The target is a SWIM-type domain-containing protein from land plants (Embryophyta), and the sequence used may be a single domain of it. Its binding site is a largely helical surface that mixes hydrophobic side chains with acidic and small polar ones. The binder is a three-helix minibinder of 67 residues. All structures and binding outcomes here are computed predictions, and none comes from an assay.

Target sequence: MSASSLVADTVWKTIESTQSVTEEQLSILHFLFGKNLERATKIVDQRGVKKISGQPSGRSIFQVVGESRRKEEYFCFPEHYCACYSFFYDIVNRGEQLCCKHQLAARLAAALGAFIDVKVSDEQLALLLIKL

Starting binder: PSFGEMWEHDKSPESLRRLIQALQQLQRNLEAKAAASGGADRAKIERFIGRVKAQIALLKRRYKAAQ

Predicted structure:
């Protein structure tokens, strides 16, 4: 585990515990993640994160709208996986821990409750995940 | 407040000073962790400390320019 991952994990856990972000925490995250964090904050400000929850299981996934005019949507598990090209190219291939802007947006939105909450049946959730 | 508002607010001399202090504390914590580590783990931590020091230096220049 890298030193940047340890710092990031501590900051994230504090944000998630307090359900708030300070300027200092945001600046530390920006130091760690660069422009991807800036882009992630714009996505959150623009209400680009949905939490899709299946009923009755309570299972959920995040859907993040891209920044482009095409409004492409990406499914994310904030700590583990994003279906975007940047996740596979930058994170899997480079050997340093990076997060794509969609993962960062989903994690910020989840911690702050700053998402559009969408409830669907578990069957509908399964159909959405098949389309991935 | 929105993240856009937070980004604008963090340009103030007060915000720069608080960020510098937070990064200096992070540096001290990492130095202690490096001292308790050996080999490749220590080298990775020391490399990251170098990045933290560079950021502190940049912020100190910005703080001085804002006076």
């Amino acid at each position: 585990m890298s030193a940047s991952s340890l710092v990031a994990d501590t900051v994230w856990k504090t944000i998630e515990s307090t359900q708030s972000v300070t300027e200092e925490q945001l600046s530390i995250l920006h130091f760690l993640f660069g422009k991807n964090l800036e882009r992630a904050t714009k996505i959150v400000d623009q209400r680009g994160v949905k939490k899709i929850s299946g009923q009755p299981s309570g299972r959920s996934i995040f859907q993040v709208v891209g920044e482009s005019r095409r409004k492409e949507e990406y499914f994310c598990f904030p700590e583990h996986y994003c279906a975007c090209y940047s996740f596979f190219y930058d994170i899997v291939n480079r050997g340093e821990q990076l997060c794509c802007k969609h993962q960062l947006a989903a994690r910020l939105a989840a911690a702050l409750g700053a998402f559009i909450d969408v409830k669907v049946s578990d069957e509908q959730l399964a159909l959405l995940l098949i389309k991935l | 407040p929105s993240f856009g508002e937070m980004w604008e607010h963090d340009k103030s001399p007060e915000s720069l000073r608080r960020l510098i202090q937070a990064l200096q504390q992070l540096q001290r914590n990492l130095e202690a962790k490096a001292a308790a580590s050996g080999g490749a783990d220590r080298a990775k931590i020391e490399r990251f400390i170098g990045r933290v020091k560079a950021q502190i230096a940049l912020l100190k220049r910005r703080y001085k320019a804002a006076q």

Each mutant is made from, and compared with, the working design, meaning the best binder up to that point.

## Mutant 1: F3N

Binder F3, in helix 1, lies against target V21, L26, T41, V44, D45, L108 and L112 and makes a backbone hydrogen bond to D45. Predicted binding for F3N versus the working design is weaker, and the mutation is dropped. The mutant cannot be placed reliably on the target. A small polar amide probably cannot replace a phenyl ring in this mostly hydrophobic pocket.

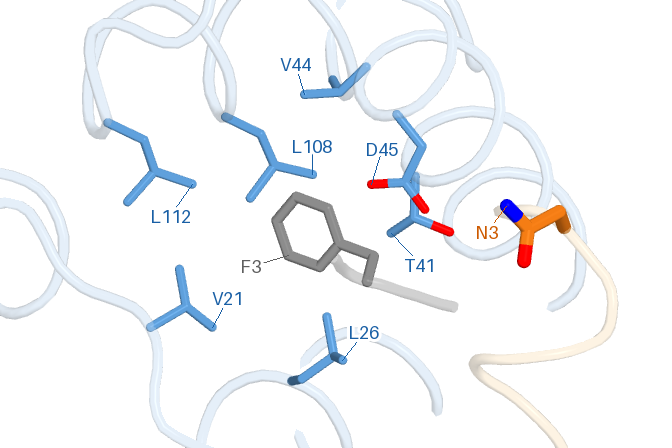
F3N overlaid on the earlier pose, with the old side chain gray, the new one orange, and target residues including V21, L26 and L108 blue. Only one of the repeated predictions is pictured each time, with dashes for its possible hydrogen bonds; the text goes by what most predictions agree on, which may be fewer bonds.

## Mutant 2: S15R

Binder S15, in helix 2, hydrogen-bonds to target E23. The sequence containing S15R is predicted to bind about as tightly, so serine stays. Arginine lies along target E23, forming a salt bridge with it and a hydrogen bond to S27. Binder R18 meanwhile stops packing against target E24, which may offset these gains.

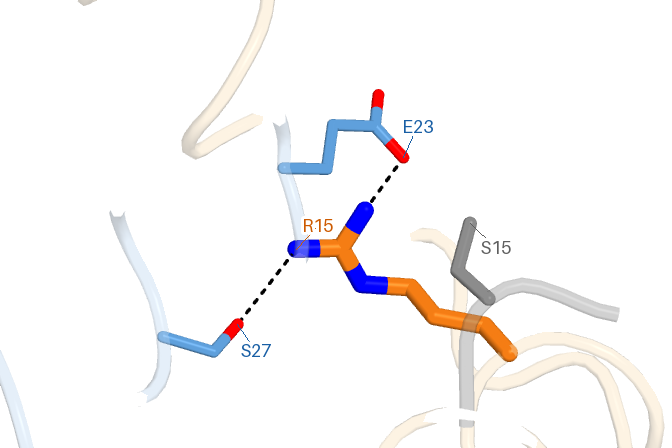
S15R with target E23 and S27.

## Mutant 3: F3R

F3R puts arginine in place of the binder ring that fills the pocket around target V21, L26 and L108. The mutation compromises predicted affinity and is not kept. No dependable bound arrangement emerges. Since both a short neutral side chain and a long charged one fall short, the pocket appears to need nonpolar bulk.

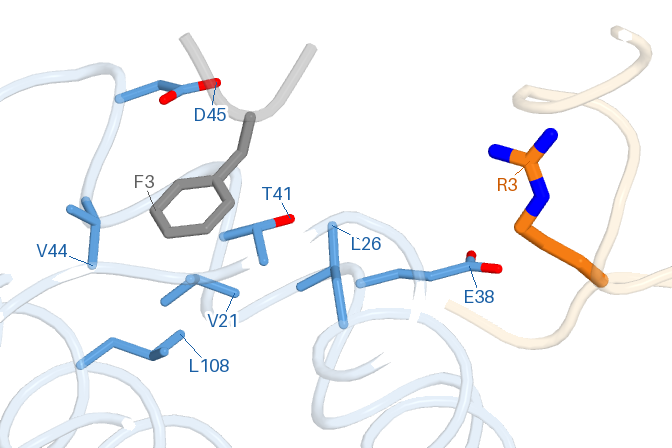
F3R overlaid on the earlier pose, with target residues including L26, E38, T41 and D45.

## Mutant 4: R51G

Binder R51, in helix 3, only grazes target F31. For R51G, the prediction is worse binding, and arginine stays. The mutant's position on the target is uncertain, and so slight a contact does not explain the loss. Glycine may loosen the helix more than the interface at this stage can tolerate.

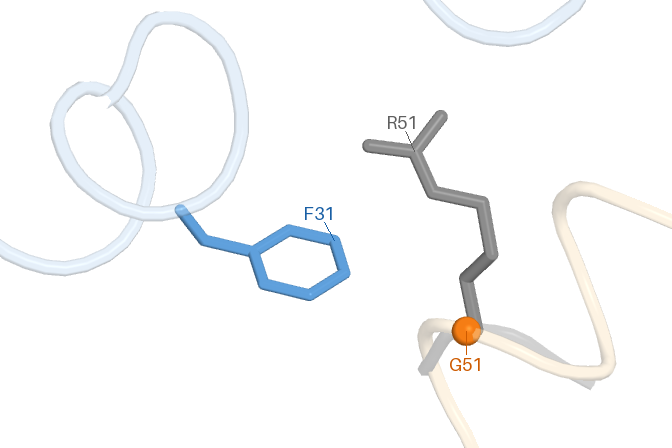
R51G with target F31.

## Mutant 5: Q55H

Binder Q55, in helix 3, rests against target F31. Modelled binding for Q55H versus the working design is roughly equivalent, and glutamine is retained. Histidine meets the same ring, while binder R18 loses its packing against target E24. Either polar side chain seems able to cover this edge of the site.

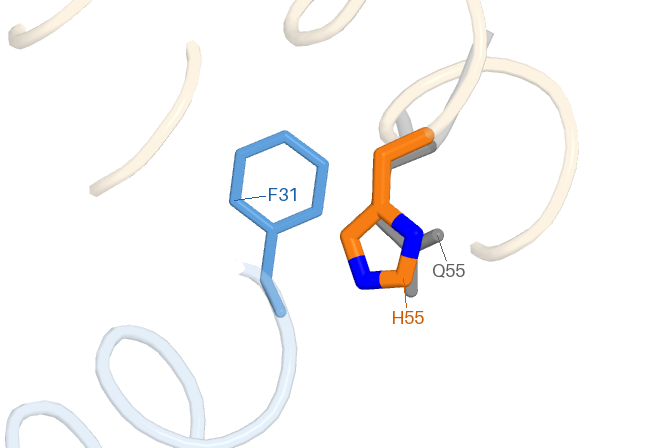
Q55H with target F31.

## Mutant 6: F48H

Binder F48, in helix 3, covers target A3, S4, F31 and L32. The sequence containing F48H is predicted to bind more loosely and is set aside. It has no well-defined docking position. Histidine keeps a ring but is smaller and more polar, so it may weaken hydrophobic packing on which the present design relies.

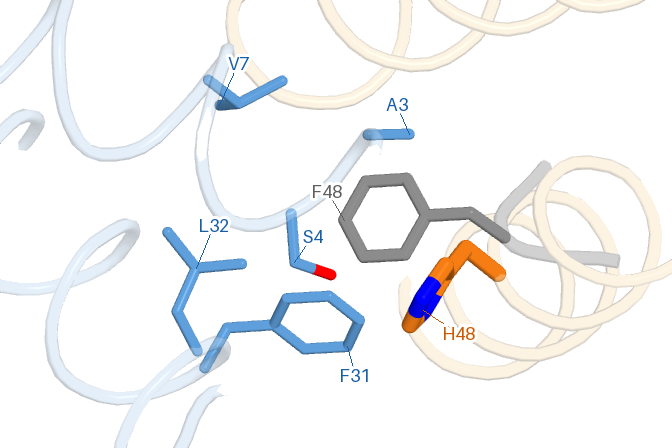
F48H with target A3, S4, V7, F31 and L32.

## Mutant 7: F48N

F48N substitutes an amide for the same binder ring, which lies over target F31 and L32. The mutation lowers computed affinity, and phenylalanine stays. Again the complex cannot be modelled with confidence. Asparagine offers little nonpolar surface and is a poor helix former, and either drawback could matter in this background.

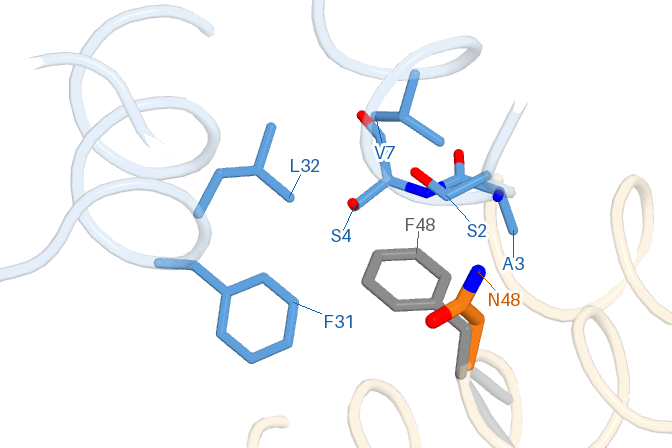
F48N overlaid on the earlier pose, with target residues including A3, S4, F31 and L32.

## Mutant 8: R47K

Binder R47, in helix 3, has no consistent contact with the target. In short, R47K is expected to leave binding unchanged, and it is not adopted. Lysine makes no lasting contact either, so exchanging one positive side chain for another probably alters little at the interface.

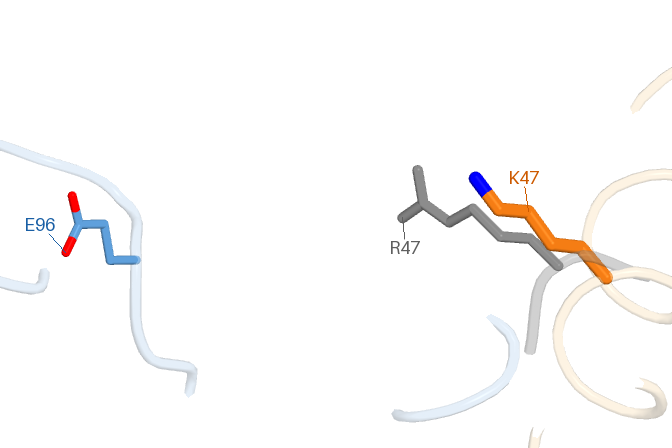
R47K with target E96.

## Mutant 9: R47H

R47H replaces the same unengaged binder arginine with a shorter, mostly neutral side chain. Against the working design, predicted binding is equivalent, and arginine remains. Histidine also finds no steady partner, suggesting that neither length nor charge matters much here.

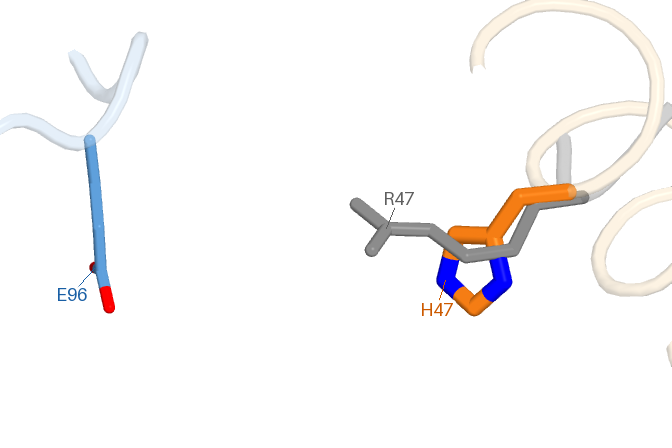
R47H with target E96.

## Mutant 10: L26F

Binder L26, in helix 2, touches target V7. The sequence containing L26F is predicted to bind more tightly and becomes the working design. The ring reaches target V11, I28 and L32. Binder A22, L23 and L30 gain contacts with target E24, I28 and V7, respectively, while binder V52 leaves target F31. The larger side chain plausibly fills this hydrophobic patch better and helps seat helix 2.

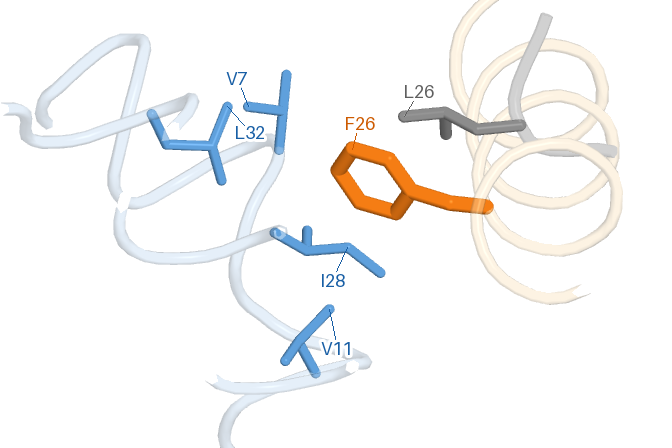
L26F with target V7, V11, I28 and L32.

## Mutant 11: D10M

Binder D10, in helix 1, has no stable partner on the target. The D10M mutation boosts predicted affinity and is carried forward with L26F. Methionine lies against target E23, L26 and S27. In this model, binder S15 hydrogen-bonds to target E23, binder R18 forms a salt bridge with that glutamate, and binder L19 meets target E24. Binder M6, L23 and F26 lose their respective contacts with target V21, I28 and V11. The benefit may come both from added packing and from removing a negative charge near the acidic target E23.

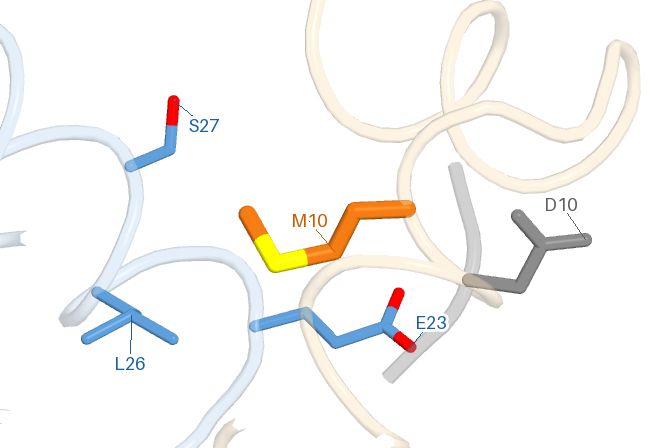
D10M with target E23, L26 and S27, the earlier binder overlaid on the new pose.

## Mutant 12: L23F

Binder L23, in helix 2, now makes no persistent target contact. For L23F, the prediction is far better binding, and it joins L26F and D10M in the working design. Phenylalanine spans target S27, I28 and F31. Its longer, flat side chain probably bridges a gap that leucine cannot reliably close, burying hydrophobic surface in the middle of the site.

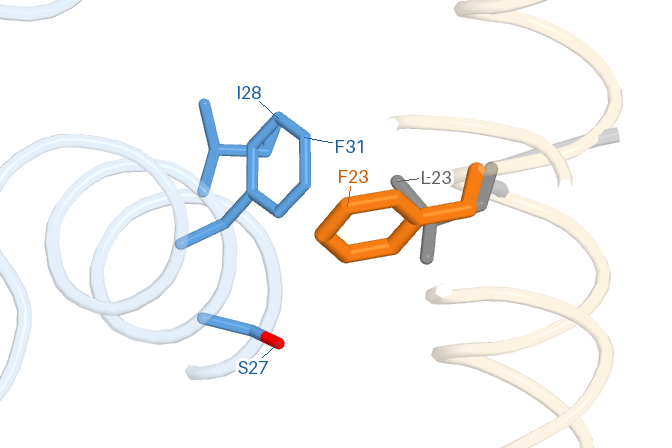
L23F with target S27, I28 and F31.

## Mutant 13: R51N

Binder R51 now leans against target F31. Computed binding for R51N versus the working design is about equal, so arginine is kept. Asparagine touches the same ring, which suggests that this contact requires neither a long side chain nor a positive charge.

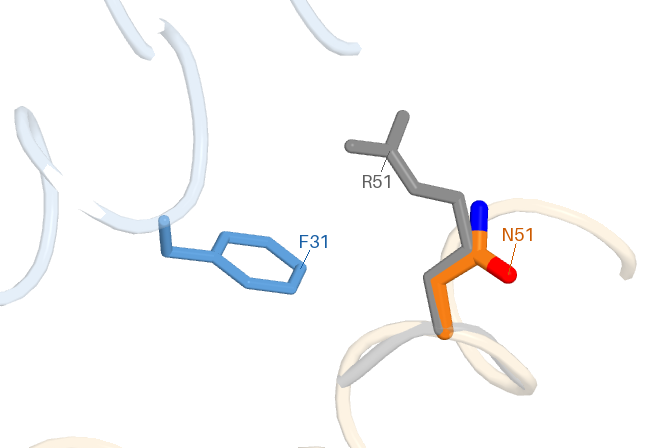
R51N with target F31.

## Mutant 14: F48L

Binder F48 still covers target A3, S4, F31 and L32. The sequence containing F48L is modelled to bind with much the same tightness and is not taken forward. Of these partners, leucine keeps only F31, whose backbone gains a hydrogen bond from binder R51. That bond may compensate, or the interface may now depend less on position 48.

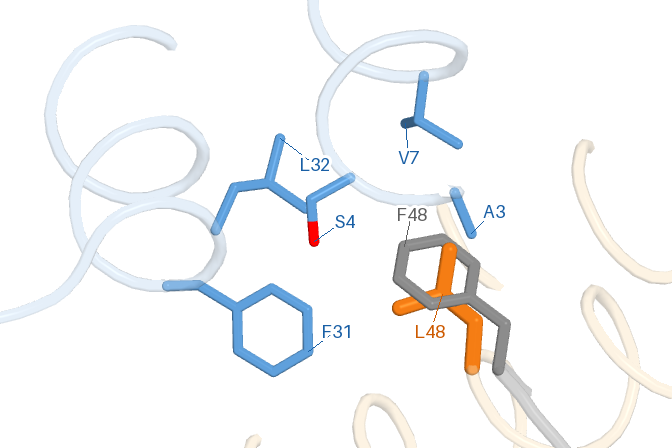
F48L with target A3, S4, V7, F31 and L32.

## Mutant 15: F26Y

In the current model, binder F26 sits against target V7 and F31. The F26Y mutation leaves predicted affinity about the same, and phenylalanine stays. Tyrosine retains target V7 but not F31, and binder L19 loses contact with target E23. The shared aromatic ring may be what matters, with the hydroxyl adding no evident benefit.

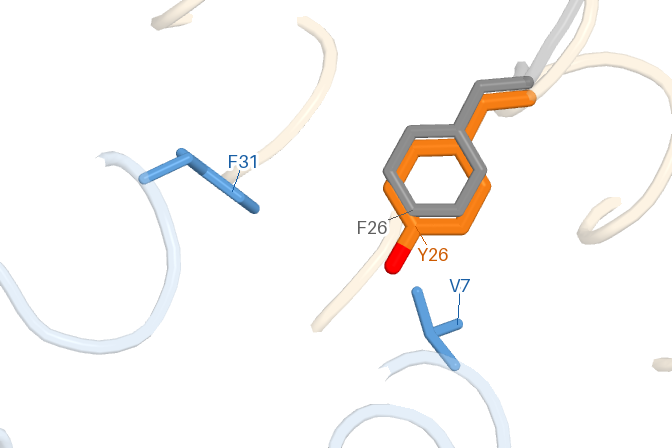
F26Y with target V7 and F31.

## Mutant 16: F48S

F48S trades the binder ring over target A3, S4, F31 and L32 for a small polar side chain. The expected result is essentially no change in binding, and the working design stands. Serine merely brushes target S4. This tolerance contrasts with the predicted losses for F48H and F48N, which were made before L26F, D10M and L23F. Those mutations may together make the ring dispensable, although no mutant isolates which is responsible.

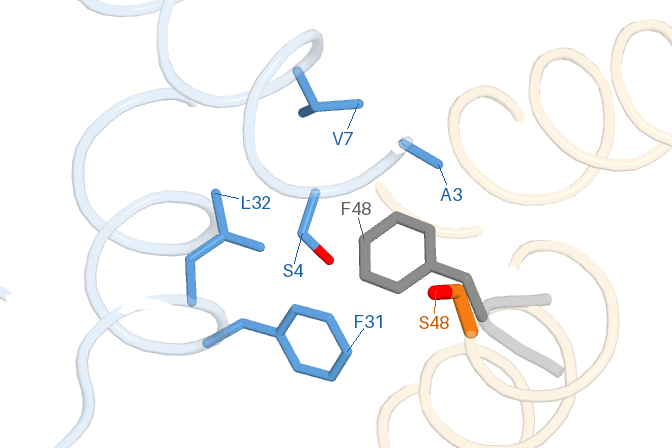
F48S with target A3, S4, V7, F31 and L32.

## Mutant 17: R51G

R51G, applied to the current working design, removes a binder side chain that rests on target F31. Predicted binding is equivalent, and the mutation is not adopted. Glycine hardly reaches the ring. The same mutation weakens predicted binding in the starting design, so a better anchored interface probably absorbs its cost.

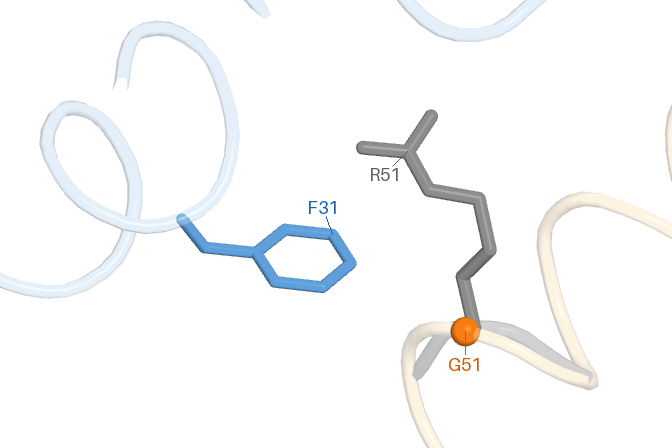
R51G beside target F31.

## The resulting design

The best design combines D10M, L23F and L26F and is predicted to bind far better than the starting binder.

Final sequence: PSFGEMWEHMKSPESLRRLIQAFQQFQRNLEAKAAASGGADRAKIERFIGRVKAQIALLKRRYKAAQ

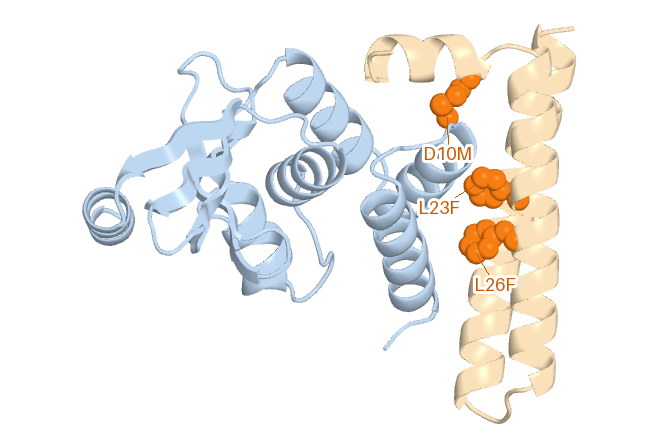
The whole final complex, with the target pale blue, the binder pale orange and the side chains changed by D10M, L23F and L26F as orange spheres.

The predictions favor a binder with large hydrophobic side chains on helices 1 and 2. Phenylalanine at position 3 fills the pocket lined by target V21, L26, V44, L108 and L112. Beside it, binder M6 and W7 add packing and W7 hydrogen-bonds to target T41, though neither is tested by mutation. Methionine is preferred to aspartate at position 10. Phenylalanine is preferred to leucine at position 23, over target I28 and F31, where it gives the largest predicted gain, and at position 26, where tyrosine serves about as well. Binder H9, S15 and R18 provide polar partners for target E23 and E24, but another positive charge at position 15 brings no predicted advantage.

Helix 3 is more permissive. Positions 47 and 55 accept the substitutions tried, and positions 48 and 51 tolerate small side chains once M10, F23 and F26 are present. The predictions argue against polar or charged residues at position 3, an acidic residue at position 10 and, without those added hydrophobic contacts, a polar residue at position 48 or glycine at position 51.